This target is a PqqD family protein from Thermodesulfobium, and the sequence here may be only one domain of it. The best-known PqqD proteins bind the precursor peptide during synthesis of the cofactor PQQ. Every structure and every binding effect described here is computed; none has been measured.

Target sequence: MFGSKKNKGNLLEMYPVKNSNVSDEMIDGQLKLTVYHAGIFRSTYEKWFPNYGKSFINLDKYGQFVWQHCTGNFTVNDIFIQMQKHFSNEPDLTLERLVVFIRILVNNKLIKLLKEK

Where does a binder sit on it? The site combines an exposed strand, Gly53 to Leu59, with a nearby helix offering Phe101, Ile104, Leu105 and Asn108. Tyr52, Asp60 and Leu110 lie in loops beside them. The strand offers backbone groups for pairing, and the helix offers mostly greasy side chains.

The binder is a 69-residue miniprotein, and this is the first baseline.

Starting binder: DEEEVEITAEEFEERFANKNPALRELLLAYKRSKALETSLSLVTRDGERYLTFREKNFGVTIDHEVRVN

A model of the two together, with the target as the first chain:
Amino acid sequence: MFGSKKNKGNLLEMYPVKNSNVSDEMIDGQLKLTVYHAGIFRSTYEKWFPNYGKSFINLDKYGQFVWQHCTGNFTVNDIFIQMQKHFSNEPDLTLERLVVFIRILVNNKLIKLLKEK
Amino acid sequence: DEEEVEITAEEFEERFANKNPALRELLLAYKRSKALETSLSLVTRDGERYLTFREKNFGVTIDHEVRVN
Repeated sequence: MFGSKKNKGNLLEMYPVKNSNVSDEMIDGQLKLTVYHAGIFRSTYEKWFPNYGKSFINLDKYGQFVWQHCTGNFTVNDIFIQMQKHFSNEPDLTLERLVVFIRILVNNKLIKLLKEK
Repeated sequence: DEEEVEITAEEFEERFANKNPALRELLLAYKRSKALETSLSLVTRDGERYLTFREKNFGVTIDHEVRVN
């Protein structure tokens, strides 16, 4: 099992893929996501208390760009490179912020990360 | 369209977290969040009350809500 455990370096080589249970809708030029917390609050309470937990997700232009590349065809690093080309001279665009954003999407069950295509 | 009043984690825990497991999970999500900005609010919408945890980060604002009633 050599080299199988790696830090943030392994994240950059993973392929983000949208989860199928996330509803997305373009409203007034903004991408808005909705998810019911079956994936976050996994318990019998989800079966007995419908709509007790919801997340409403509003993506800005950067979040929308990333979300649209979560197809399984791009690594996180590929997405960062494409972002730099698309949003040139943006001081707020750092790899660290992208990594945090990706972790937020995973933690909220909006995407999963695949090791390979 | 809706009223929103910010509350502290201490007030949330004291008044709401033990009412049902979803409210406890919401408080735990707040305490574990690594977002740049977080807030907790009591939101009233159409006569119903919700506890809302908001996370703001690069690219995203997420509102998690759980009904209190």

How does it hold on? Its last strand, Val60 to Glu65, runs along the target's strand. Backbone hydrogen bonds link binder Gly59, Thr61, Asp63 and Glu65 to target Asp60, Asn58, Phe56 and Lys54. Between them, Val60 meets Leu59 and Phe101, Ile62 meets Ile57, and His64 hydrogen-bonds to Ser55 and Asn108. Asn57 touches Ile104, Phe58 touches Tyr62 and Arg97, and Pro21 and Glu25 on a binder helix reach Tyr45 and Phe41.

Could Glu25→Gln/Glu55→Asp/Phe58→Tyr weaken the interaction with the target? Yes, the prediction is weaker binding, and the baseline stays. Glu25 rests on target Phe41, Glu55 grazes Asn108, and Phe58 covers Tyr62 and Arg97; the new side chains have no reliable predicted placement. Asp55 is shorter than Glu, so it may reach Asn108 less well, but the three changes cannot be separated.

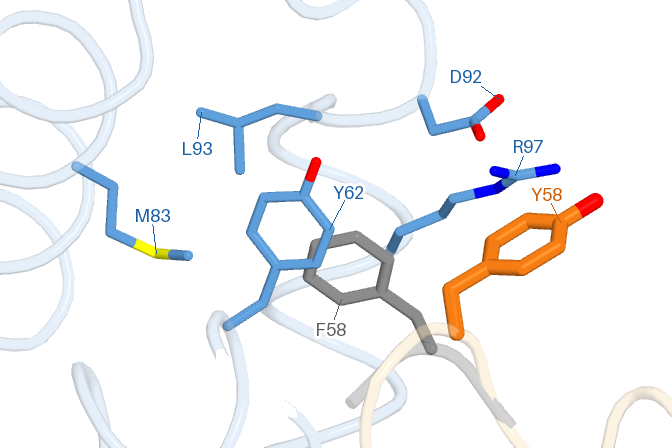
Phe58→Tyr laid onto the earlier pose, near target Tyr62, Met83, Asp92, Leu93 and Arg97, with the old side chain gray, the new one orange and target residues blue. In every panel, a dashed line is a polar contact in that particular model; the text goes by what most predictions agree on, which may be fewer bonds.

Tell me whether the Asn57→Ala/Val60→Tyr/His64→Glu candidate gains or loses affinity for the target. It is predicted to lose a great deal, so the baseline stays. In the baseline, Asn57 touches Ile104, Val60 fills in against Leu59 and Phe101, and His64 bonds to Ser55 and Asn108. No trustworthy contacts are modelled afterwards. Small Ala57 probably offers Ile104 less surface, though the size of the loss belongs to all three changes together.

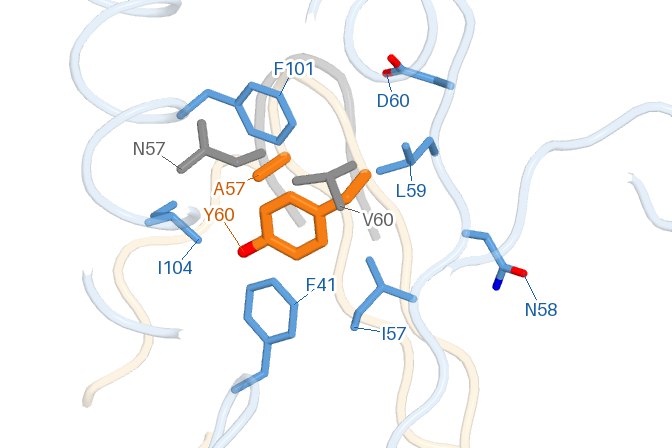
Val60→Tyr and Asn57→Ala beside target Phe41, Ile57, Asn58, Leu59, Asp60, Phe101 and Ile104.

With respect to the target, does Leu26→Phe/Val60→His bind more tightly than the baseline? No, binding is predicted to be weaker, and the baseline stays. Leu26 sits on the helix without a steady target contact, while Val60 lies against Leu59 and Phe101. The model cannot settle where the new side chains go. Histidine is more polar than valine, which plausibly suits this greasy patch poorly.

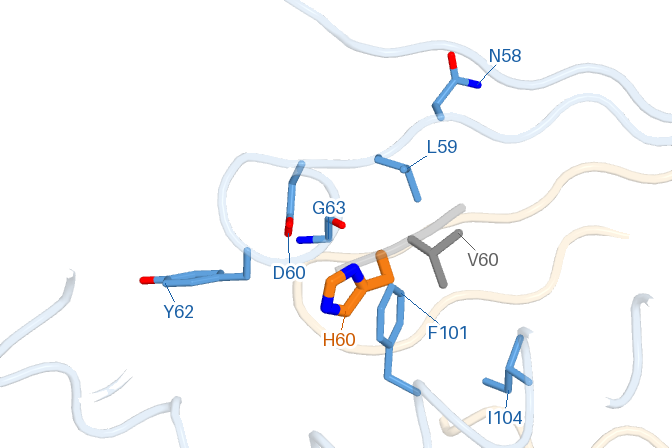
Val60→His laid onto the earlier pose, near target Asn58, Leu59, Asp60, Tyr62, Gly63, Phe101 and Ile104.

I need a binder at least as good as the baseline. Does Glu25→Arg/Glu65→Asp clear that bar? No, it is predicted to fall short, and the baseline stays. Glu25 lies against Phe41; Glu65, on the edge strand, pairs with Lys54 and also covers Phe56. Neither replacement has a dependable modelled position. Aspartate is shorter than glutamate, so it may cover less of Phe56, but the charge reversal at 25 comes with it.

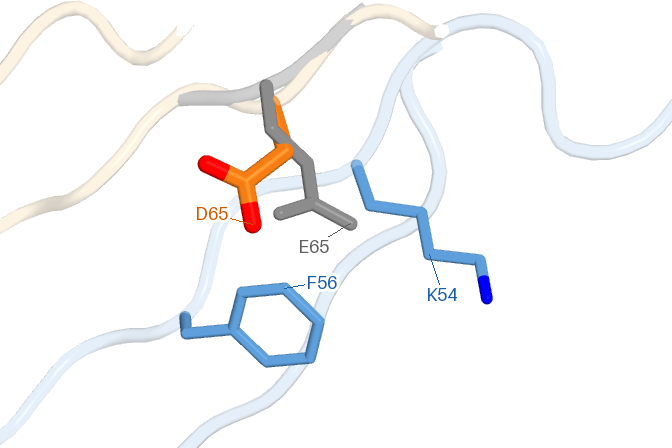
Glu65→Asp laid onto the earlier pose, near target Lys54 and Phe56.

Does Leu26→Val/Ile62→His strengthen how the binder holds onto the target? No, binding is predicted to get much weaker, and the baseline stays. Leu26 has no steady contact to lose, whereas Ile62 presses on Ile57 from the middle of the pairing strand. The variant's contacts cannot be read with confidence. A likely reason for the loss is that polar histidine replaces a greasy partner for Ile57.

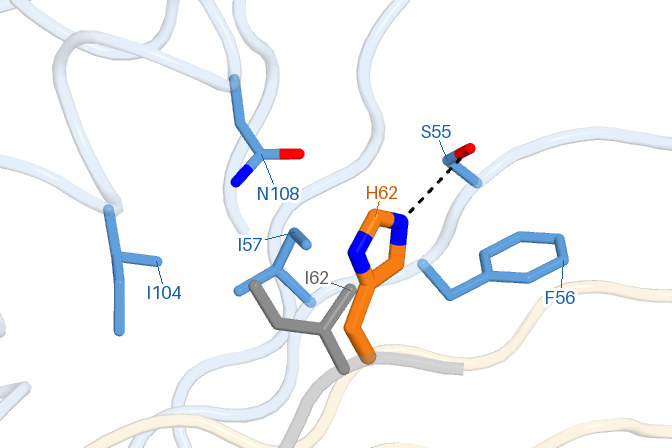
Ile62→His beside target Ser55, Phe56, Ile57, Ile104 and Asn108.

Is there any binding benefit from Phe58→Gly/Val60→Leu? No predicted benefit and no harm; binding stays about level, and the baseline is kept. Gly58 gives up Phe58's hold on Tyr62 and only grazes Arg97. Leu60 still reaches Phe101 and now meets Tyr62 instead of Leu59. The binder shifts, and Glu65 loses its backbone bond to Lys54. Greasy Leu60 may offset some of what is lost.

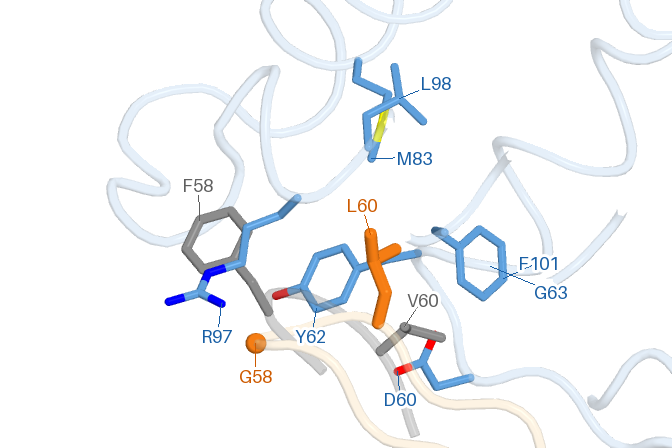
Val60→Leu and Phe58→Gly, with the old binder laid onto the new pose, near target Asp60, Tyr62, Gly63, Met83, Arg97, Leu98 and Phe101.

Could Asn57→Glu/Val60→Ala weaken the interaction with the target? Unlikely; it is predicted to stay similar, and the baseline is kept. Glu57 retains Ile104 and adds Val100. Ala60 merely brushes the residues around it, including Leu59 and Phe101, as its small size would suggest. Phe58 now reaches Phe101, which may help balance the account.

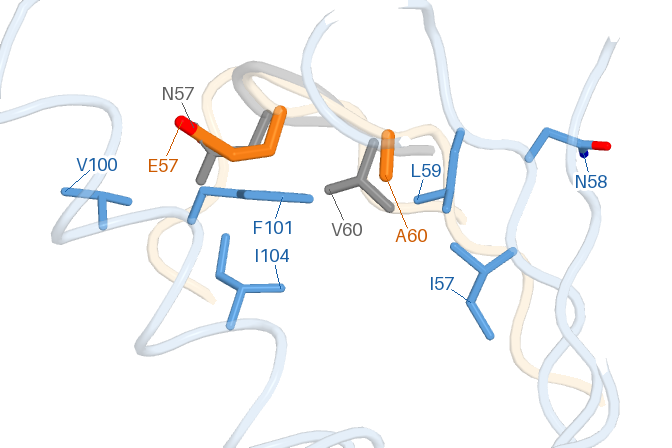
Val60→Ala and Asn57→Glu beside target Ile57, Asn58, Leu59, Val100, Phe101 and Ile104.

Tell me whether the Phe58→Met/Thr61→Ile candidate gains or loses affinity for the target. It is predicted to lose affinity, and the baseline stays. Met58 exchanges Tyr62 for Leu93 and Leu98 while keeping Arg97, and Asn57 gains Val100. Yet the backbone bonds from residue 61 to Asn58 and from Gly59 to Asp60 both disappear. Losing that strand pairing probably costs more than the new greasy contacts return.

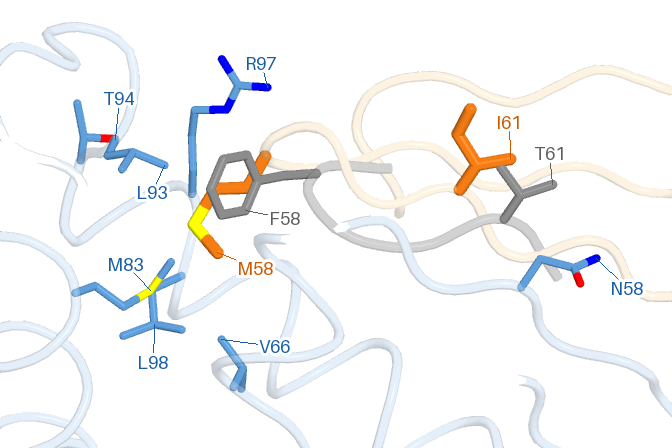
Phe58→Met and Thr61→Ile beside target Asn58, Val66, Met83, Leu93, Thr94, Arg97 and Leu98.

With respect to the target, does Leu26→Met/Phe58→Glu/Glu65→Ser bind more tightly than the baseline? No, weaker binding is predicted, and the baseline stays. Position 26 still lacks a steady contact. Glu58 makes a backbone hydrogen bond to Arg97 but sits near Glu96, and two negative charges so close probably repel. Ser65 pairs with Phe56 rather than Lys54. The whole pose differs, so a residue-by-residue comparison is loose.

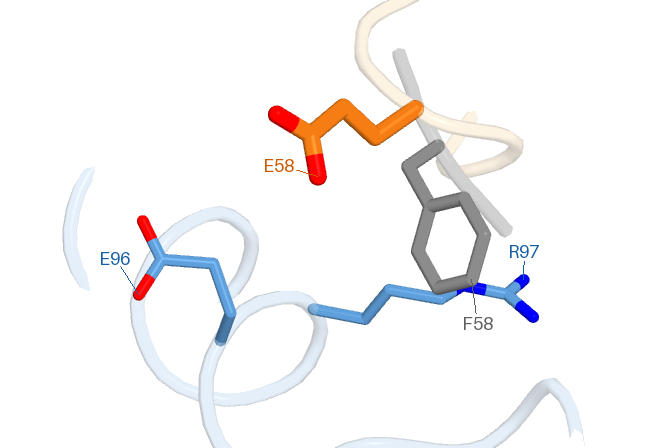
Phe58→Glu, with the old binder laid onto the new pose, near target Glu96 and Arg97.

I need a binder at least as good as the baseline. Does Pro21→Met/Val60→His/Glu65→Tyr clear that bar? No, it is predicted to fall short, and the baseline stays. Pro21 touches Tyr45, Val60 touches Leu59 and Phe101, and Glu65 pairs with Lys54 while covering Phe56. Where their replacements settle is uncertain. Polar His60 again faces a greasy patch, a plausible part of the problem, but not one this candidate isolates.

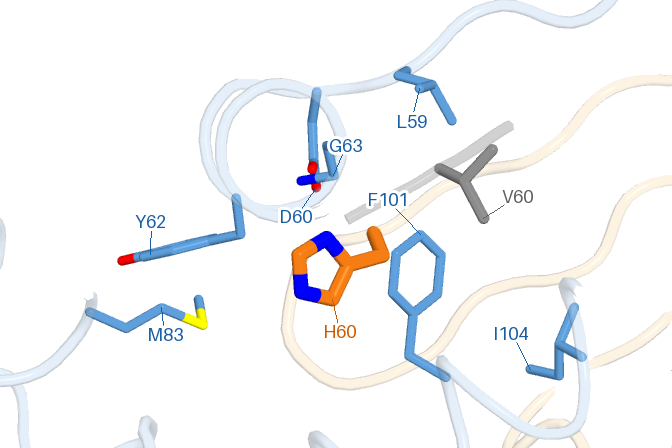
Val60→His beside target Leu59, Asp60, Tyr62, Gly63, Met83, Phe101 and Ile104.

Does Thr61→Ile/His64→Leu strengthen how the binder holds onto the target? No, binding is predicted to get much weaker, and the baseline stays. Thr61 pairs through its backbone with Asn58, and His64 hydrogen-bonds to Ser55 and Asn108. The new contacts cannot be trusted. Leucine's side chain cannot hydrogen-bond, so the polar link at 64 is probably lost.

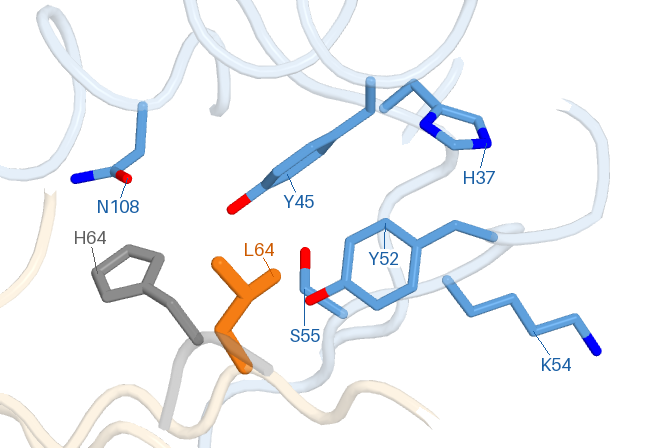
His64→Leu beside target His37, Tyr45, Tyr52, Lys54, Ser55 and Asn108.

Is there any binding benefit from Ala22→Gly/Val60→Pro? None is predicted; it looks like a serious liability, and the baseline stays. Ala22 only grazes Phe41 from the helix, while Val60 sits on the strand against Leu59 and Phe101. No firm contacts emerge for the variant. Proline commonly disrupts strands and glycine loosens helices, so either could contribute.

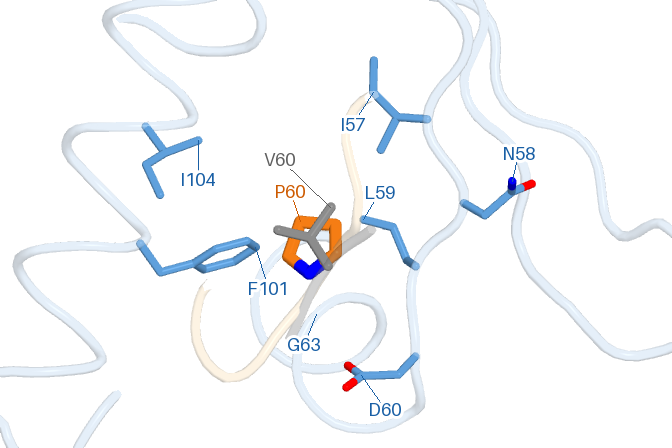
Val60→Pro beside target Ile57, Asn58, Leu59, Asp60, Gly63, Phe101 and Ile104.

Could Glu25→Asn/Leu26→Glu weaken the interaction with the target? Yes, it likely does, and the baseline stays. Glu25 lies on Phe41; Leu26 next door has no steady target contact. Neither new residue is placed reliably. Asparagine is shorter than glutamate and may cover Phe41 less, though the new charge at 26 could also matter.

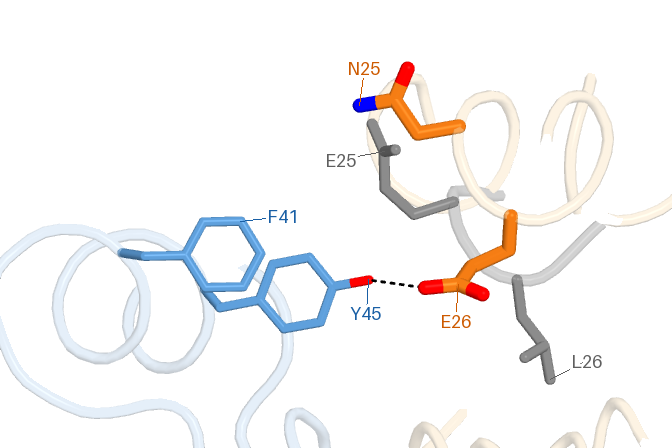
Glu25→Asn and Leu26→Glu beside target Phe41 and Tyr45.

Tell me whether the Gly59→Thr/Ile62→His candidate gains or loses affinity for the target. It is predicted to lose affinity heavily, and the baseline stays. Gly59 pairs through its backbone with Asp60, and Ile62 lies against Ile57. The modelled contacts are too uncertain to interpret. Histidine's polarity beside Ile57 is again a reasonable suspect, with the bulkier residue at 59 a second one.

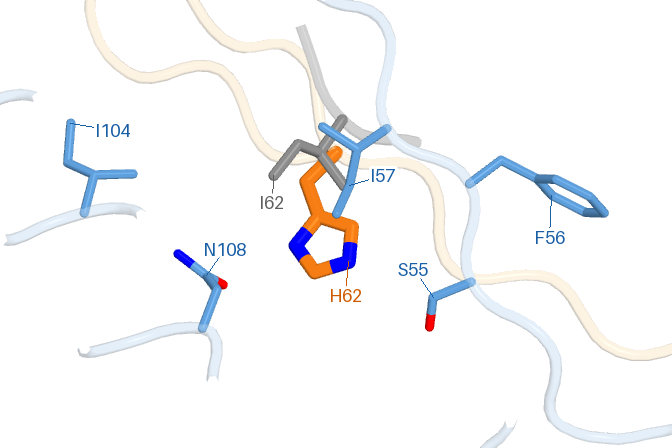
Ile62→His beside target Ser55, Phe56, Ile57, Ile104 and Asn108.

With respect to the target, does Ala22→Val/Asp63→Ser bind more tightly than the baseline? No, binding is predicted to be weaker, and the baseline stays. Val22 actually gains contact with Tyr45 and Tyr52, and Ser63 keeps the backbone bond to Phe56. But the binder shifts, and Phe58 loses Tyr62. These contacts do not clearly explain the result.

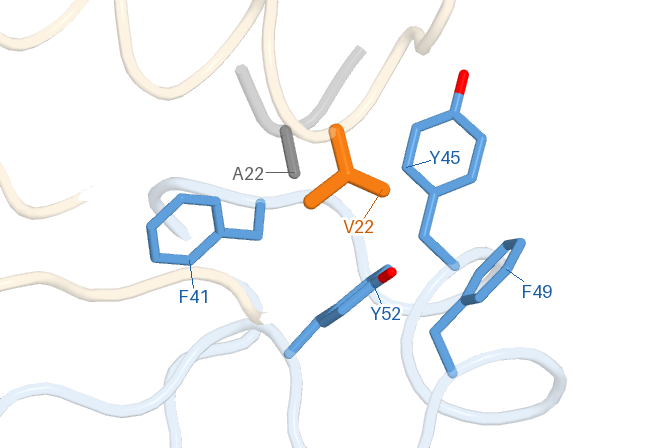
Ala22→Val beside target Phe41, Tyr45, Phe49 and Tyr52.

I need a binder at least as good as the baseline. Does Phe58→Pro/Val60→Met clear that bar? Yes, and it is predicted to surpass it, so this candidate becomes the baseline. Pro58 only skims Arg97 and Phe101, less than Phe58 had. Met60, however, keeps Leu59 and Phe101 and adds Ile57, Ile104 and Leu105. Its longer greasy side chain probably covers more of the patch, although the pair is not separated.

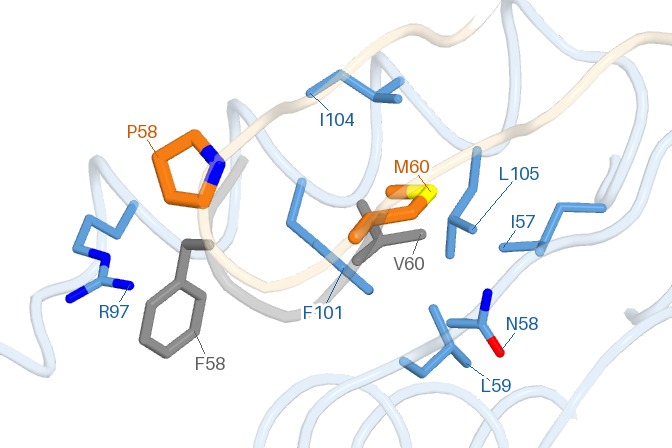
Val60→Met and Phe58→Pro beside target Ile57, Asn58, Leu59, Arg97, Phe101, Ile104 and Leu105.

Does Arg49→Glu/Asn57→Tyr strengthen how the binder holds onto the target? Yes, stronger binding is predicted, and the baseline moves here. Position 49 has no steady target contact before or after. Tyr57 keeps Ile104, adds contact with Asn108 and hydrogen-bonds to it. Met60 gives up Phe101 and Ile104 but gains Leu110. Tyrosine's large ring and polar hydroxyl plausibly suit this mixed spot.

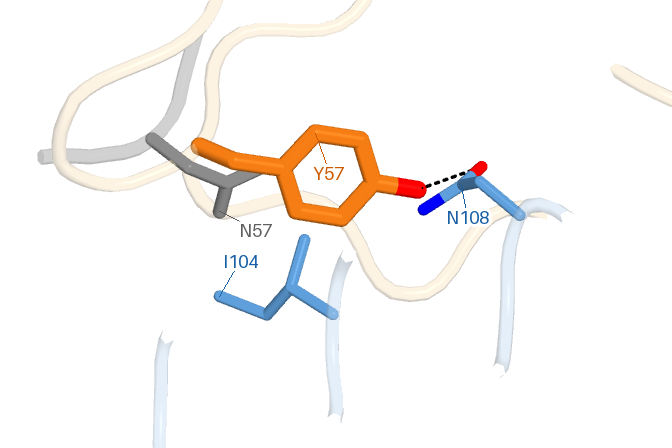
Asn57→Tyr beside target Ile104 and Asn108.

Is there any binding benefit from Leu36→Pro/Lys56→Val/Thr61→Val? Yes, a benefit is predicted, and the baseline moves again. Positions 36 and 56 have no steady target contact in either version, and Val61 keeps the backbone bond to Asn58 that Thr61 made. The contacts therefore do not explain the gain, and no single change can claim it.

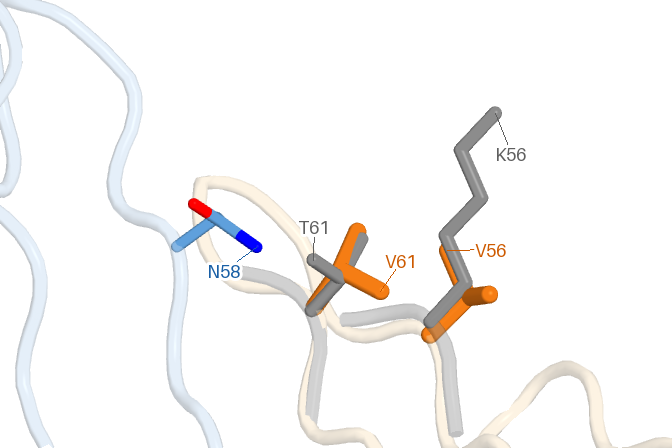
Thr61→Val and Lys56→Val beside target Asn58.

That last candidate is the overall best, predicted to bind far better than the starting design. It carries Leu36→Pro, Arg49→Glu, Lys56→Val, Asn57→Tyr, Phe58→Pro, Val60→Met and Thr61→Val.

Final binder: DEEEVEITAEEFEERFANKNPALRELLLAYKRSKAPETSLSLVTRDGEEYLTFREVYPGMVIDHEVRVN

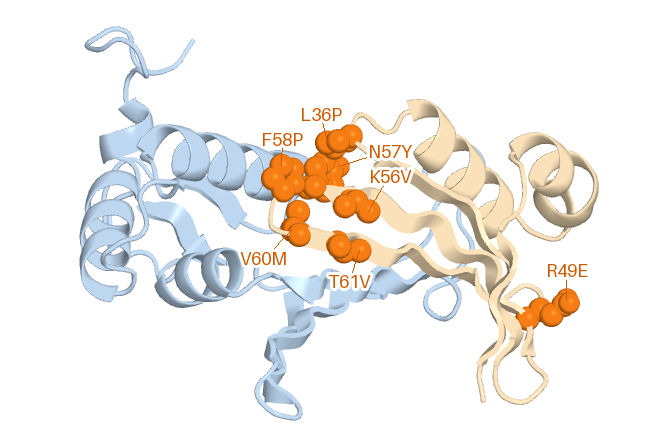
The whole final complex, with the target pale blue, the binder pale orange and the side chains changed from the start shown as orange spheres.

So what does this target want from a binder? The predictions favor an edge strand that pairs with Lys54 to Asp60, held by the backbones of binder residues 59, 61, 63 and 65. Keep Gly59, Asp63 and Glu65: every candidate that changes one of them is predicted to be weaker, though always with other changes present. At 61, Thr and Val both keep the pairing, while Ile appears only in losing combinations.

Between those pairing points, the side chains do the work. Position 60 wants a flexible, greasy residue: Met appears in the gain, Leu and Ala in candidates that hold level, and His, Tyr and Pro only in losses. Position 62 favors Ile against Ile57, and His there accompanies two large losses. Position 64 favors His, which can bond to Ser55; Glu and Leu both come with large losses. At 57, Tyr looks best for reaching Ile104 and Asn108 together, Glu is tolerated, and Ala is doubtful.

Position 58 need not be large. Pro and Gly sit in candidates that gain or hold level, while Tyr, Met and Glu sit in weaker ones. On the helix, no replacement for Glu25 helps, yet that residue is absent from the main contacts of the final interface, so its importance remains open. Above all, avoid putting polar groups against the greasy patch or disturbing the strand pairing.